# Tuning a minibinder against the endoribonuclease YbeY

The target is YbeY from Gemmatimonadota, an endoribonuclease from a family involved in bacterial ribosomal RNA maturation. The site is a stretch of beta strands flanked by helices and loops, mixing greasy and charged side chains.

Target sequence: MRRRCHGSLEAGGAKGAWLPDVGEARGRRGRWILIRVQVQVHSGAAVSETALDRAVRTVLSAEGVSEAEVSLTLLDDPAIAELHGRYLGTQAPTDVLSFALHEDGEPPLGDIYIGHETASRRAAELGVAAGEELLRLAVHGLLHILGYDHPDVGRYESPMFKRQEDLVSRILAEEEAM

The starting binder, 64 residues with two main helices: QLVSEEEKKRYKRIVKGGKKSFIRQVKKSKGARGLSEEELEEIFEEFLEFRFELFQERIRRLLQ

Predicted starting complex, target first:
């Protein structure tokens, strides 16, 4: 099975199909030091670096990943719009962008950029906490790095969306127990 | 807490190895269709610079 990631996210979503991962790319030693997670948030963010770090690690563990490197950065609207336009051709703010930087059969490597201002506006529209929306976007971006995809139409019925919501529910339950 | 020189080398090495995957993803975007391989490589090099600037920003924050 082969997984495919792409960086076009949210406002238009991404189209595609799941590509299975045929390799045993996970680390053979199983040591948790083979998972590197680097999170950068601004002062006053609706979710802590620690909570985002835990969410990323929860997803990687649930997906059976024993070796990976993931960075996650919260950006304001101008910064993420520049990134969006520069590399994907659409100069507009968005809630999340992700880039897979590994080939099939390699340990996952990727970057997640979250537009926290757009995410907060969407959270308010949906009637959910901004912190919950940020965690959801982190899970969404990471699943794309791991090779999940969804159609633009019917995305809420896709395997990726169902997996995303299961993981988000688990993460939120873990945060509540703290 | 401090990012070592070895960690800096590791960071750059890993990102540089992802060129093929990055270019494949960019080619699928509507804004990048029709770009030459040379143009796509320029975009990747610019992305590496952007990533490195973010990495330096993180180091500066950790040192405060």
């Amino acid at each position: 099975m082969r997984r495919r990631c792409h960086g076009s996210l949210e406002a238009g979503g991404a189209k595609g199909a799941w590509l299975p991962d045929v390799g045993e790319a996970r680390g053979r030693r199983g040591r948790w030091i083979l998972i590197r997670v680097q999170v950068q948030v601004h002062s006053g963010a609706a979710v802590s670096e620690t909570a985002l770090d835990r969410a990323v690690r929860t997803v990687l563990s649930a997906e059976g990943v024993s070796e990976a490197e993931v960075s996650l950065t919260l950006l304001d609207d101008p910064a993420i719009a520049e990134l969006h336009g520069r590399y994907l051709g659409t100069q507009a703010p968005t809630d999340v962008l992700s880039f897979a930087l590994h080939e099939d059969g390699e340990p996952p490597l990727g970057d997640i950029y979250i537009g926290h201002e757009t995410a907060s506006r969407r959270a308010a529209e949906l009637g959910v906490a901004a912190g919950e929306e940020l965690l959801r976007l982190a899970v969404h971006g990471l699943l794309h790095i791991l090779g999940y995809d969804h159609p633009d139409v019917g995305r809420y019925e896709s395997p990726m969306f169902k997996r995303q919501e299961d993981l988000v529910s688990r993460i939120l339950a873990e945060e509540e127990a703290m | 807490q401090l990012v070592s020189e070895e960690e800096k080398k590791r960071y750059k090495r890993i990102v540089k190895g992802g060129k093929k995957s990055f270019i494949r993803q960019v080619k699928k975007s509507k804004g990048a269709r029709g770009l030459s391989e040379e143009e796509l490589e320029e975009i990747f090099e610019e992305f590496l610079e952007f990533r490195f600037e973010l990495f330096q920003e993180r180091i500066r924050r950790l040192l405060q």

Every structure and binding effect here is a model prediction, and experiments might tell a different story. Each mutant is made from the current lead, meaning the best binder so far, and compared with it.

## 1. What do K20V and E46I do?

They bring a large predicted loss. In the starting binder, K20 on helix 1 rests against the target's E103, while E46 on helix 2 forms a salt bridge with the target's R86 and a backbone hydrogen bond to its Y87. The mutant has no reliable pose. Both substitutions remove a charge beside an opposite one, so either could be responsible.

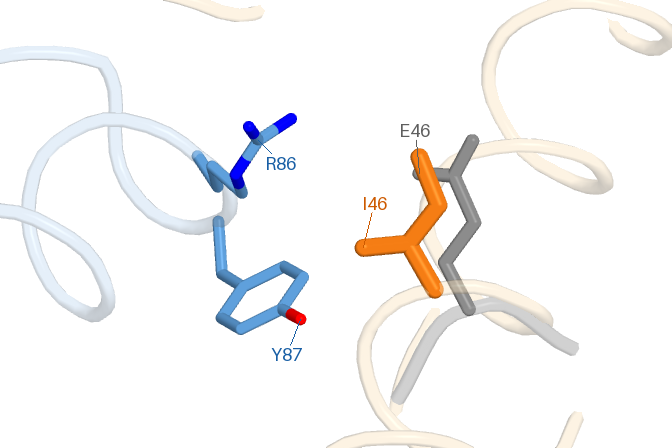
E46I beside target R86 and Y87, with the old side chain gray, the new one orange and target residues blue. Each close-up shows one of several predicted models, with close polar atoms joined by dashes; some don't hold up in repeat predictions, and the text doesn't count them.

## 2. How about E46V with F50L?

Computed binding goes down sharply, and again no convincing pose emerges. Valine cannot pair with the target's R86, and leucine may cover its L83 and Y113 less well than the ring of binder F50 does.

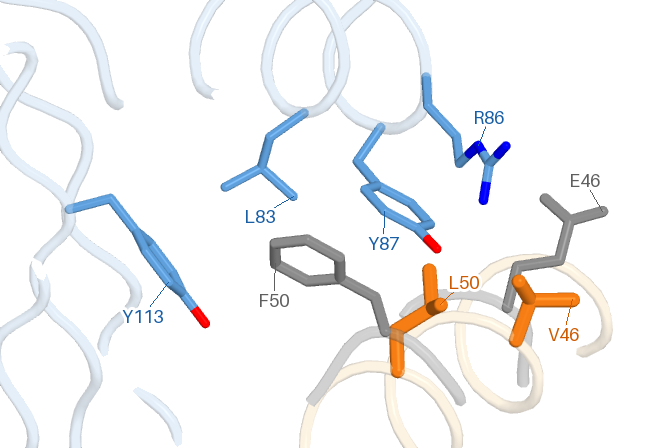
F50L and E46V near target L83, R86, Y87 and Y113.

## 3. What happens with L54V and R58W?

Predicted affinity increases greatly, and this mutant becomes the current lead. The pose shifts, and on helix 2, position 54 trades packing on the target's Y113 for a backbone hydrogen bond to its Q40. W58 keeps arginine's contacts with target Q38 and Q40, and its broad ring may cover that strand better. This mutant alone cannot divide the credit.

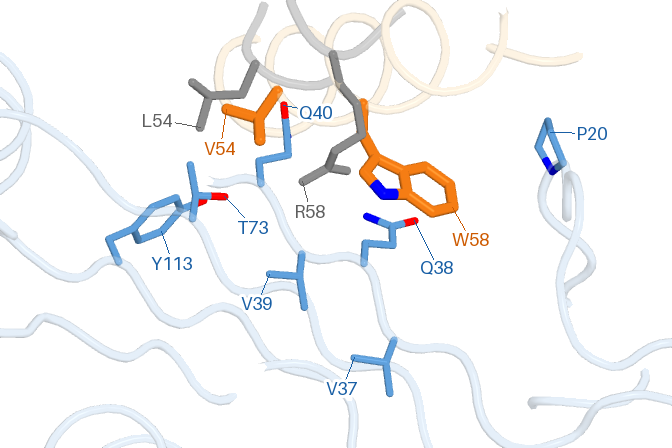
R58W and L54V with target Q38, Q40, T73 and Y113.

## 4. Where do E46D and R61K take us?

Predicted affinity holds about level, so the lead stays. D46 keeps the salt bridge to target R86 and adds hydrogen bonds and packing with Y87. Further along helix 2, K61 loses arginine's salt bridge to target E49 and only grazes Q40 and V41. The effects may cancel.

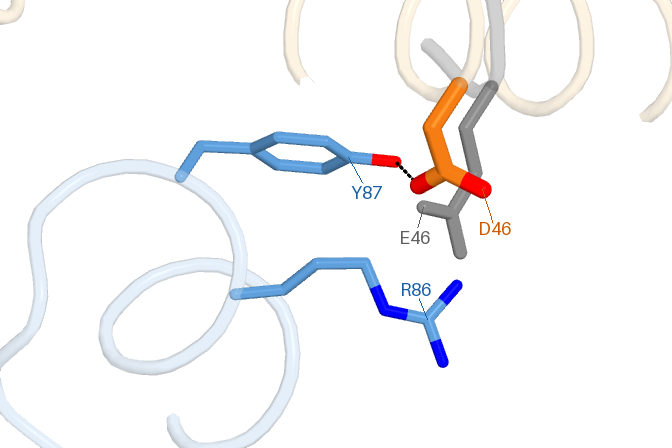
E46D beside target R86 and Y87.

## 5. What does V3F do near the N-terminus?

It gives a predicted gain and is carried forward. V3, in the binder's opening loop, has no lasting contact, whereas F3 packs on target K15 and L19. Binder L2, E7 and Y11 also pick up contacts, with target K15, L19 and P20 respectively. The ring appears to anchor this whole end.

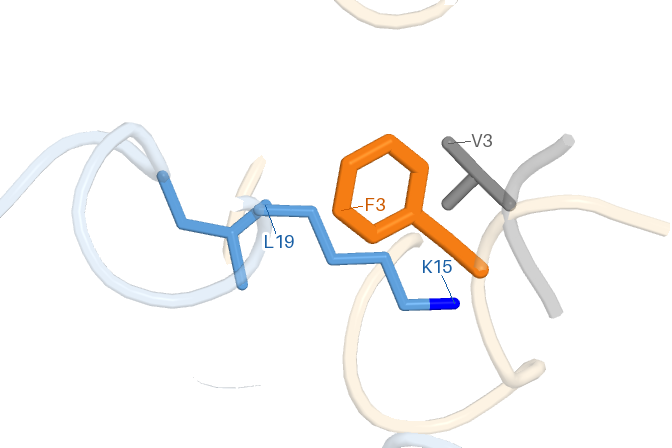
V3F with target K15 and L19.

## 6. What if W58R restores the arginine?

Computed binding goes down. R58 gains a salt bridge to target E49 and a hydrogen bond to the backbone of V39, but gives up tryptophan's packing on W18 and Q40. Binder V54 also loses its hydrogen bond to Q40. Aromatic coverage seems worth more here than the added polar contacts.

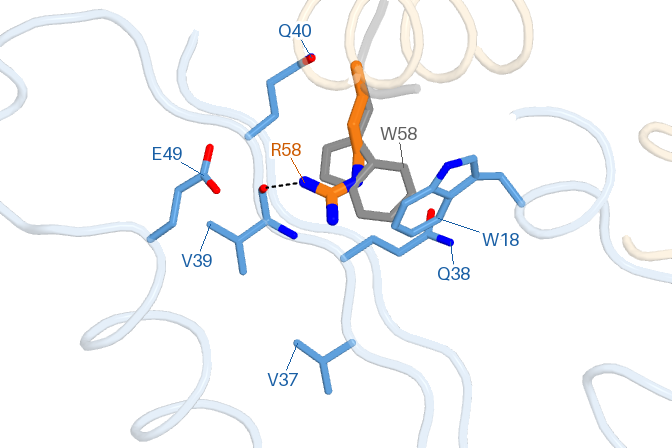
W58R among target W18, Q38, V39, Q40 and E49.

## 7. How do E7D and F55E fare?

The pair produces a large predicted loss. In the lead, E7 on helix 1 touches target L19, and F55 on helix 2 packs on W18, L19 and Q38. The shorter D7 makes no lasting contact, while E55 pairs with target R36 instead. The pose moves, and binder L2 and F3 lose their hold.

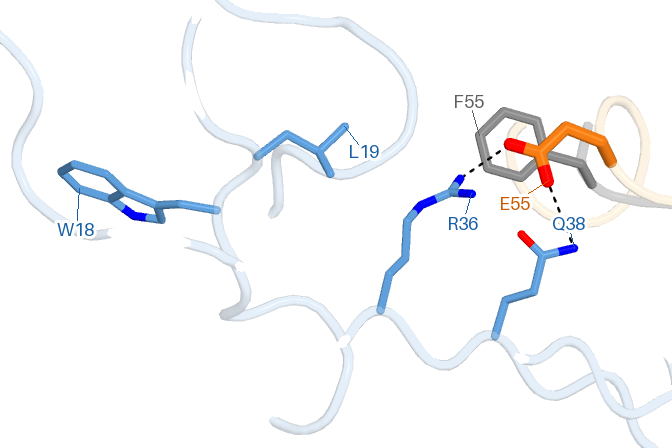
F55E near target W18, L19, R36 and Q38.

## 8. And tyrosines, with E46Y and F50Y?

Predicted affinity decreases steeply, with no dependable pose. Y46 replaces an acid with a bulky ring beside target Y87, and Y50 brings a hydroxyl to the greasy contact with L83 and Y113. Either might fit poorly.

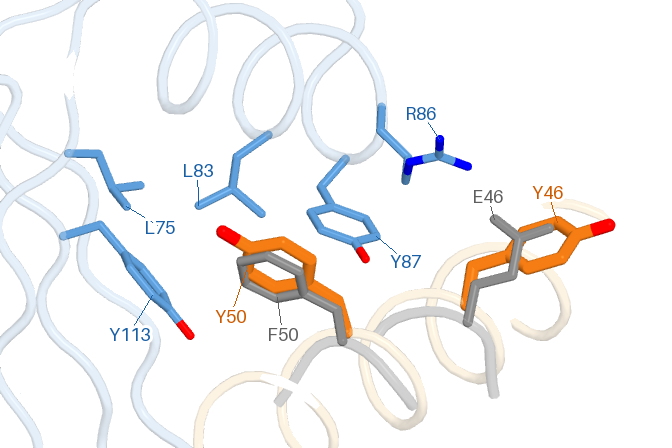
F50Y and E46Y near target L83, R86, Y87 and Y113.

## 9. What comes of I14S and V54I?

Computed binding is essentially unchanged, and the lead stays. On helix 1, S14 still touches target P20 but loses isoleucine's contact with V22. I54 keeps the backbone hydrogen bond to target Q40. A few contacts slip elsewhere, but neither side chain seems critical in this pairing.

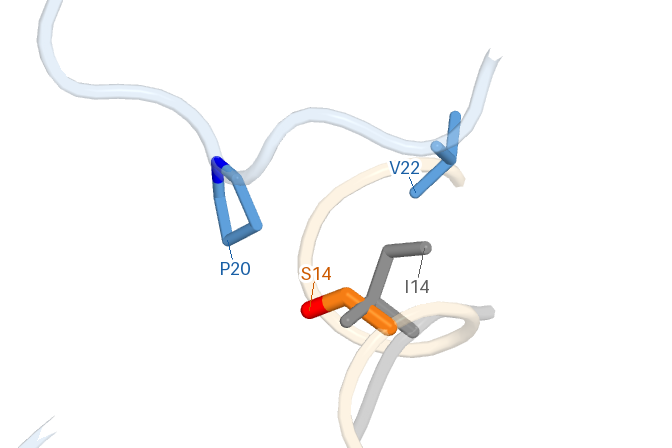
I14S beside target P20 and V22.

## 10. What about R10W and R61F?

The result is a large predicted loss, and the binder cannot be placed with confidence. R10 on helix 1 only brushes target L19, while R61 bonds to the backbone of target V41 and pairs with E49. Phenylalanine's side chain can do neither, though the bulk of W10 could also be to blame.

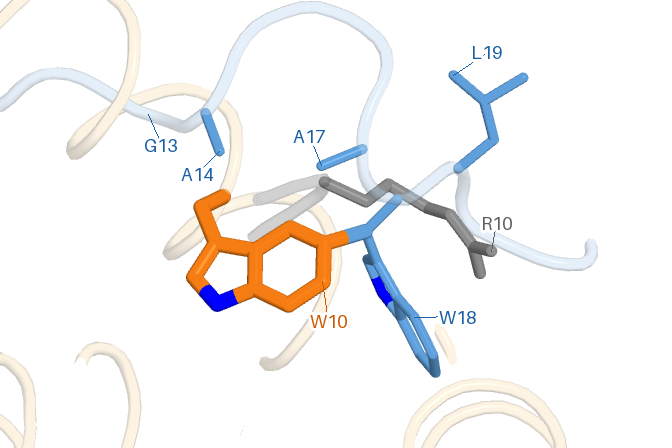
R10W near target A14, A17, W18 and L19.

## 11. What does E46F do on its own?

Computed binding goes down a long way. F46 packs on target L83, but the backbone hydrogen bond to Y87 disappears and the pose shifts. Far away, binder L2 and F3 lose target K15, and E7 loses L19. Along with the earlier mutants, this suggests that hydrophobic side chains suit position 46 poorly.

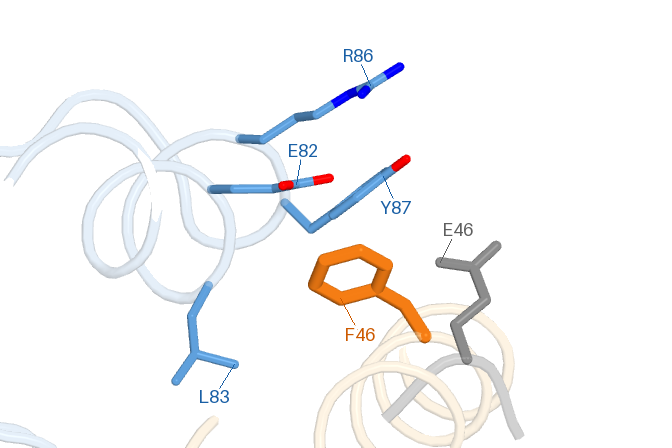
E46F with target E82, L83, R86 and Y87.

## 12. And F55E by itself?

Predicted affinity decreases. E55 again swaps packing on target W18, L19 and Q38 for a salt bridge to R36, and the binder's N-terminus lets go as the pose shifts. The ring probably helps seat that end. The drop is smaller than in mutant 7, which suggests that E7D adds a cost there.

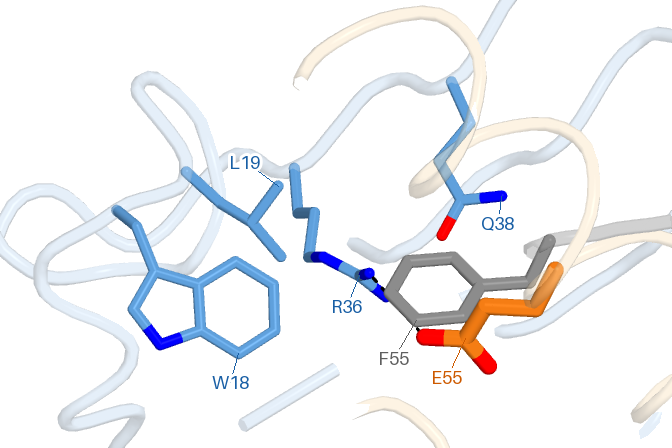
F55E alone, near target W18, L19, R36 and Q38.

## 13. What follows from S21W?

A large predicted loss follows, with no trustworthy pose. S21 on helix 1 nestles against the target, hydrogen bonding to the backbone of A100 and H102 and touching L101 and E103. Tryptophan lacks that hydroxyl and is probably far too big for the space.

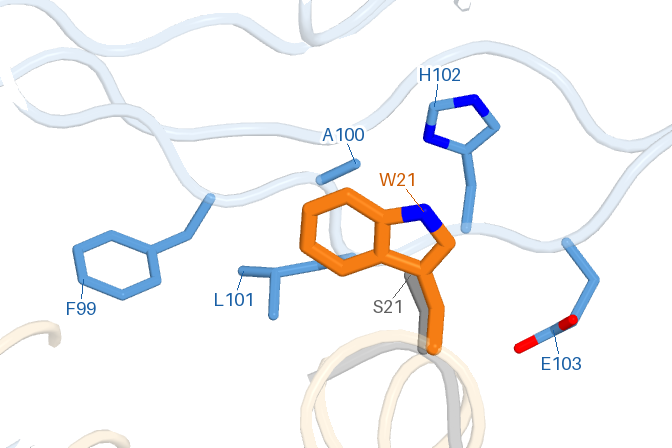
S21W laid onto the earlier design's pose, beside target F99, A100, L101, H102 and E103.

## 14. How do F55E and W58R combine?

Predicted affinity decreases sharply, further than with either alone. Both rings that pack on target W18 are gone. E55 only skims target Q38, and R58 keeps contact with Q40 but sits near the like-charged R36. The pose shifts and the binder's N-terminal contacts vanish.

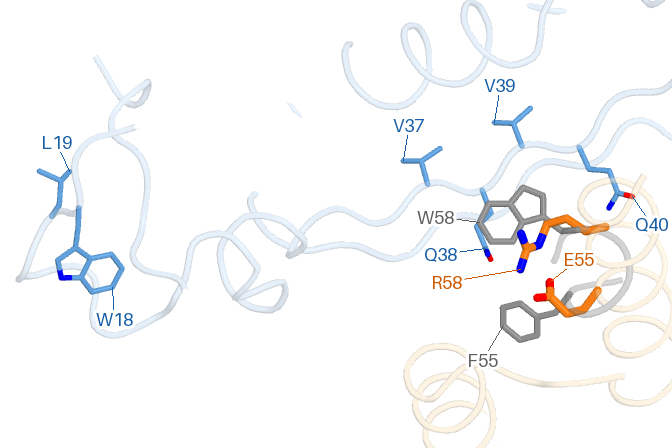
W58R and F55E near target W18, L19, Q38 and Q40.

## 15. What is the effect of R51W?

Computed binding goes down heavily, and the pose becomes uncertain. R51, midway along helix 2, lies against target L101 and forms a salt bridge with D111. Tryptophan cannot supply that charge, and its rigid ring may crowd the strands.

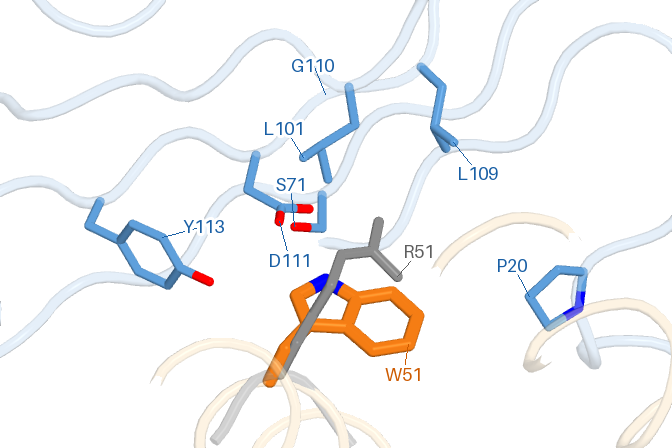
R51W laid onto the earlier design's pose, near target L101, L109, D111 and Y113.

## 16. Where do F3M and E46L land?

They come out as a large predicted loss, without a credible pose. M3 removes the ring that packs on target K15 and L19, and L46 is another hydrophobic residue beside target R86 and Y87. Position 46 is a natural suspect, but F3M is never tested alone.

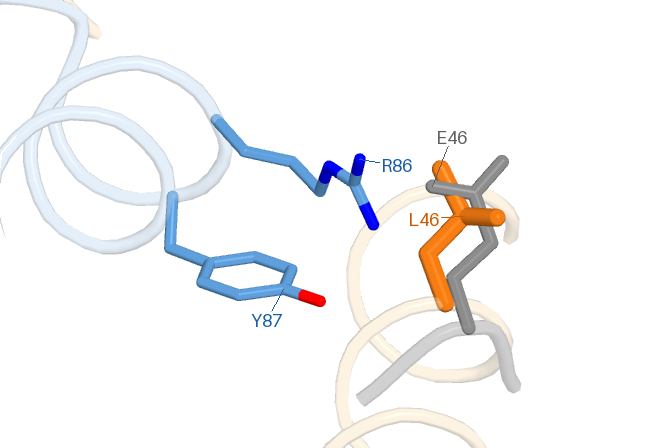
E46L beside target R86 and Y87.

## 17. What do I14S and E46D do together?

Predicted affinity increases, and both are kept. In the current lead, E46 makes only a backbone hydrogen bond to target Y87. D46 retains it, adds packing and another hydrogen bond there, and forms a salt bridge with R86. S14 keeps just the contact with target P20. Aspartate offers the clearer explanation, but neither substitution is tested alone, and each appears earlier in a neutral pair.

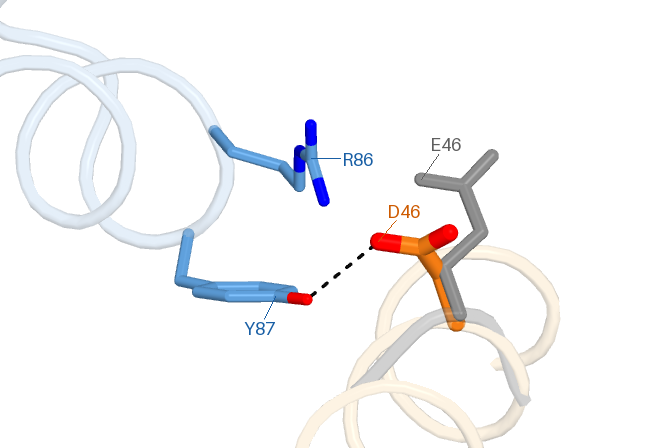
E46D with target R86 and Y87.

## The resulting design

Mutant 17 is the best overall, carrying V3F, I14S, E46D, L54V and R58W. It shows a large predicted gain over the start, and its interface is modelled with confidence.

Its sequence: QLFSEEEKKRYKRSVKGGKKSFIRQVKKSKGARGLSEEELEEIFEDFLEFRFEVFQEWIRRLLQ

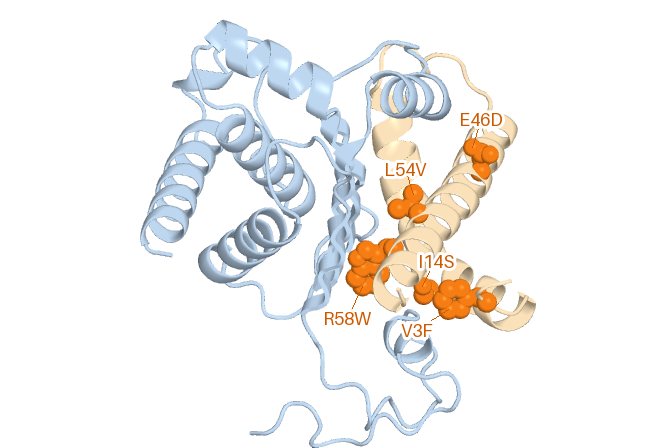
The final complex, with the target pale blue, the binder pale orange and side chains that differ from the start as orange spheres.

## What this target wants from a binder

The predictions favor aromatic rings at binder positions 3, 55 and 58, covering target K15, W18, L19, Q38 and Q40. Trading the rings at 55 or 58 for charges lowers computed binding even when a new salt bridge forms.

Across the rest of the site, they favor a small hydrogen-bonding serine at 21 against the target's A100 to E103 stretch, arginine at 51 facing D111, and an acid at 46, possibly best as aspartate, beside R86 and Y87. Binder F22, F47 and F50 supply packing around target L83, Y87, F99, L101 and Y113, though 22 and 47 are never varied and 50 changes only alongside 46. Positions 14 and 54 look more forgiving.

The main things to avoid are tryptophan at 21 or 51 and hydrophobic or aromatic residues at 46, since every mutant carrying one shows a large predicted loss.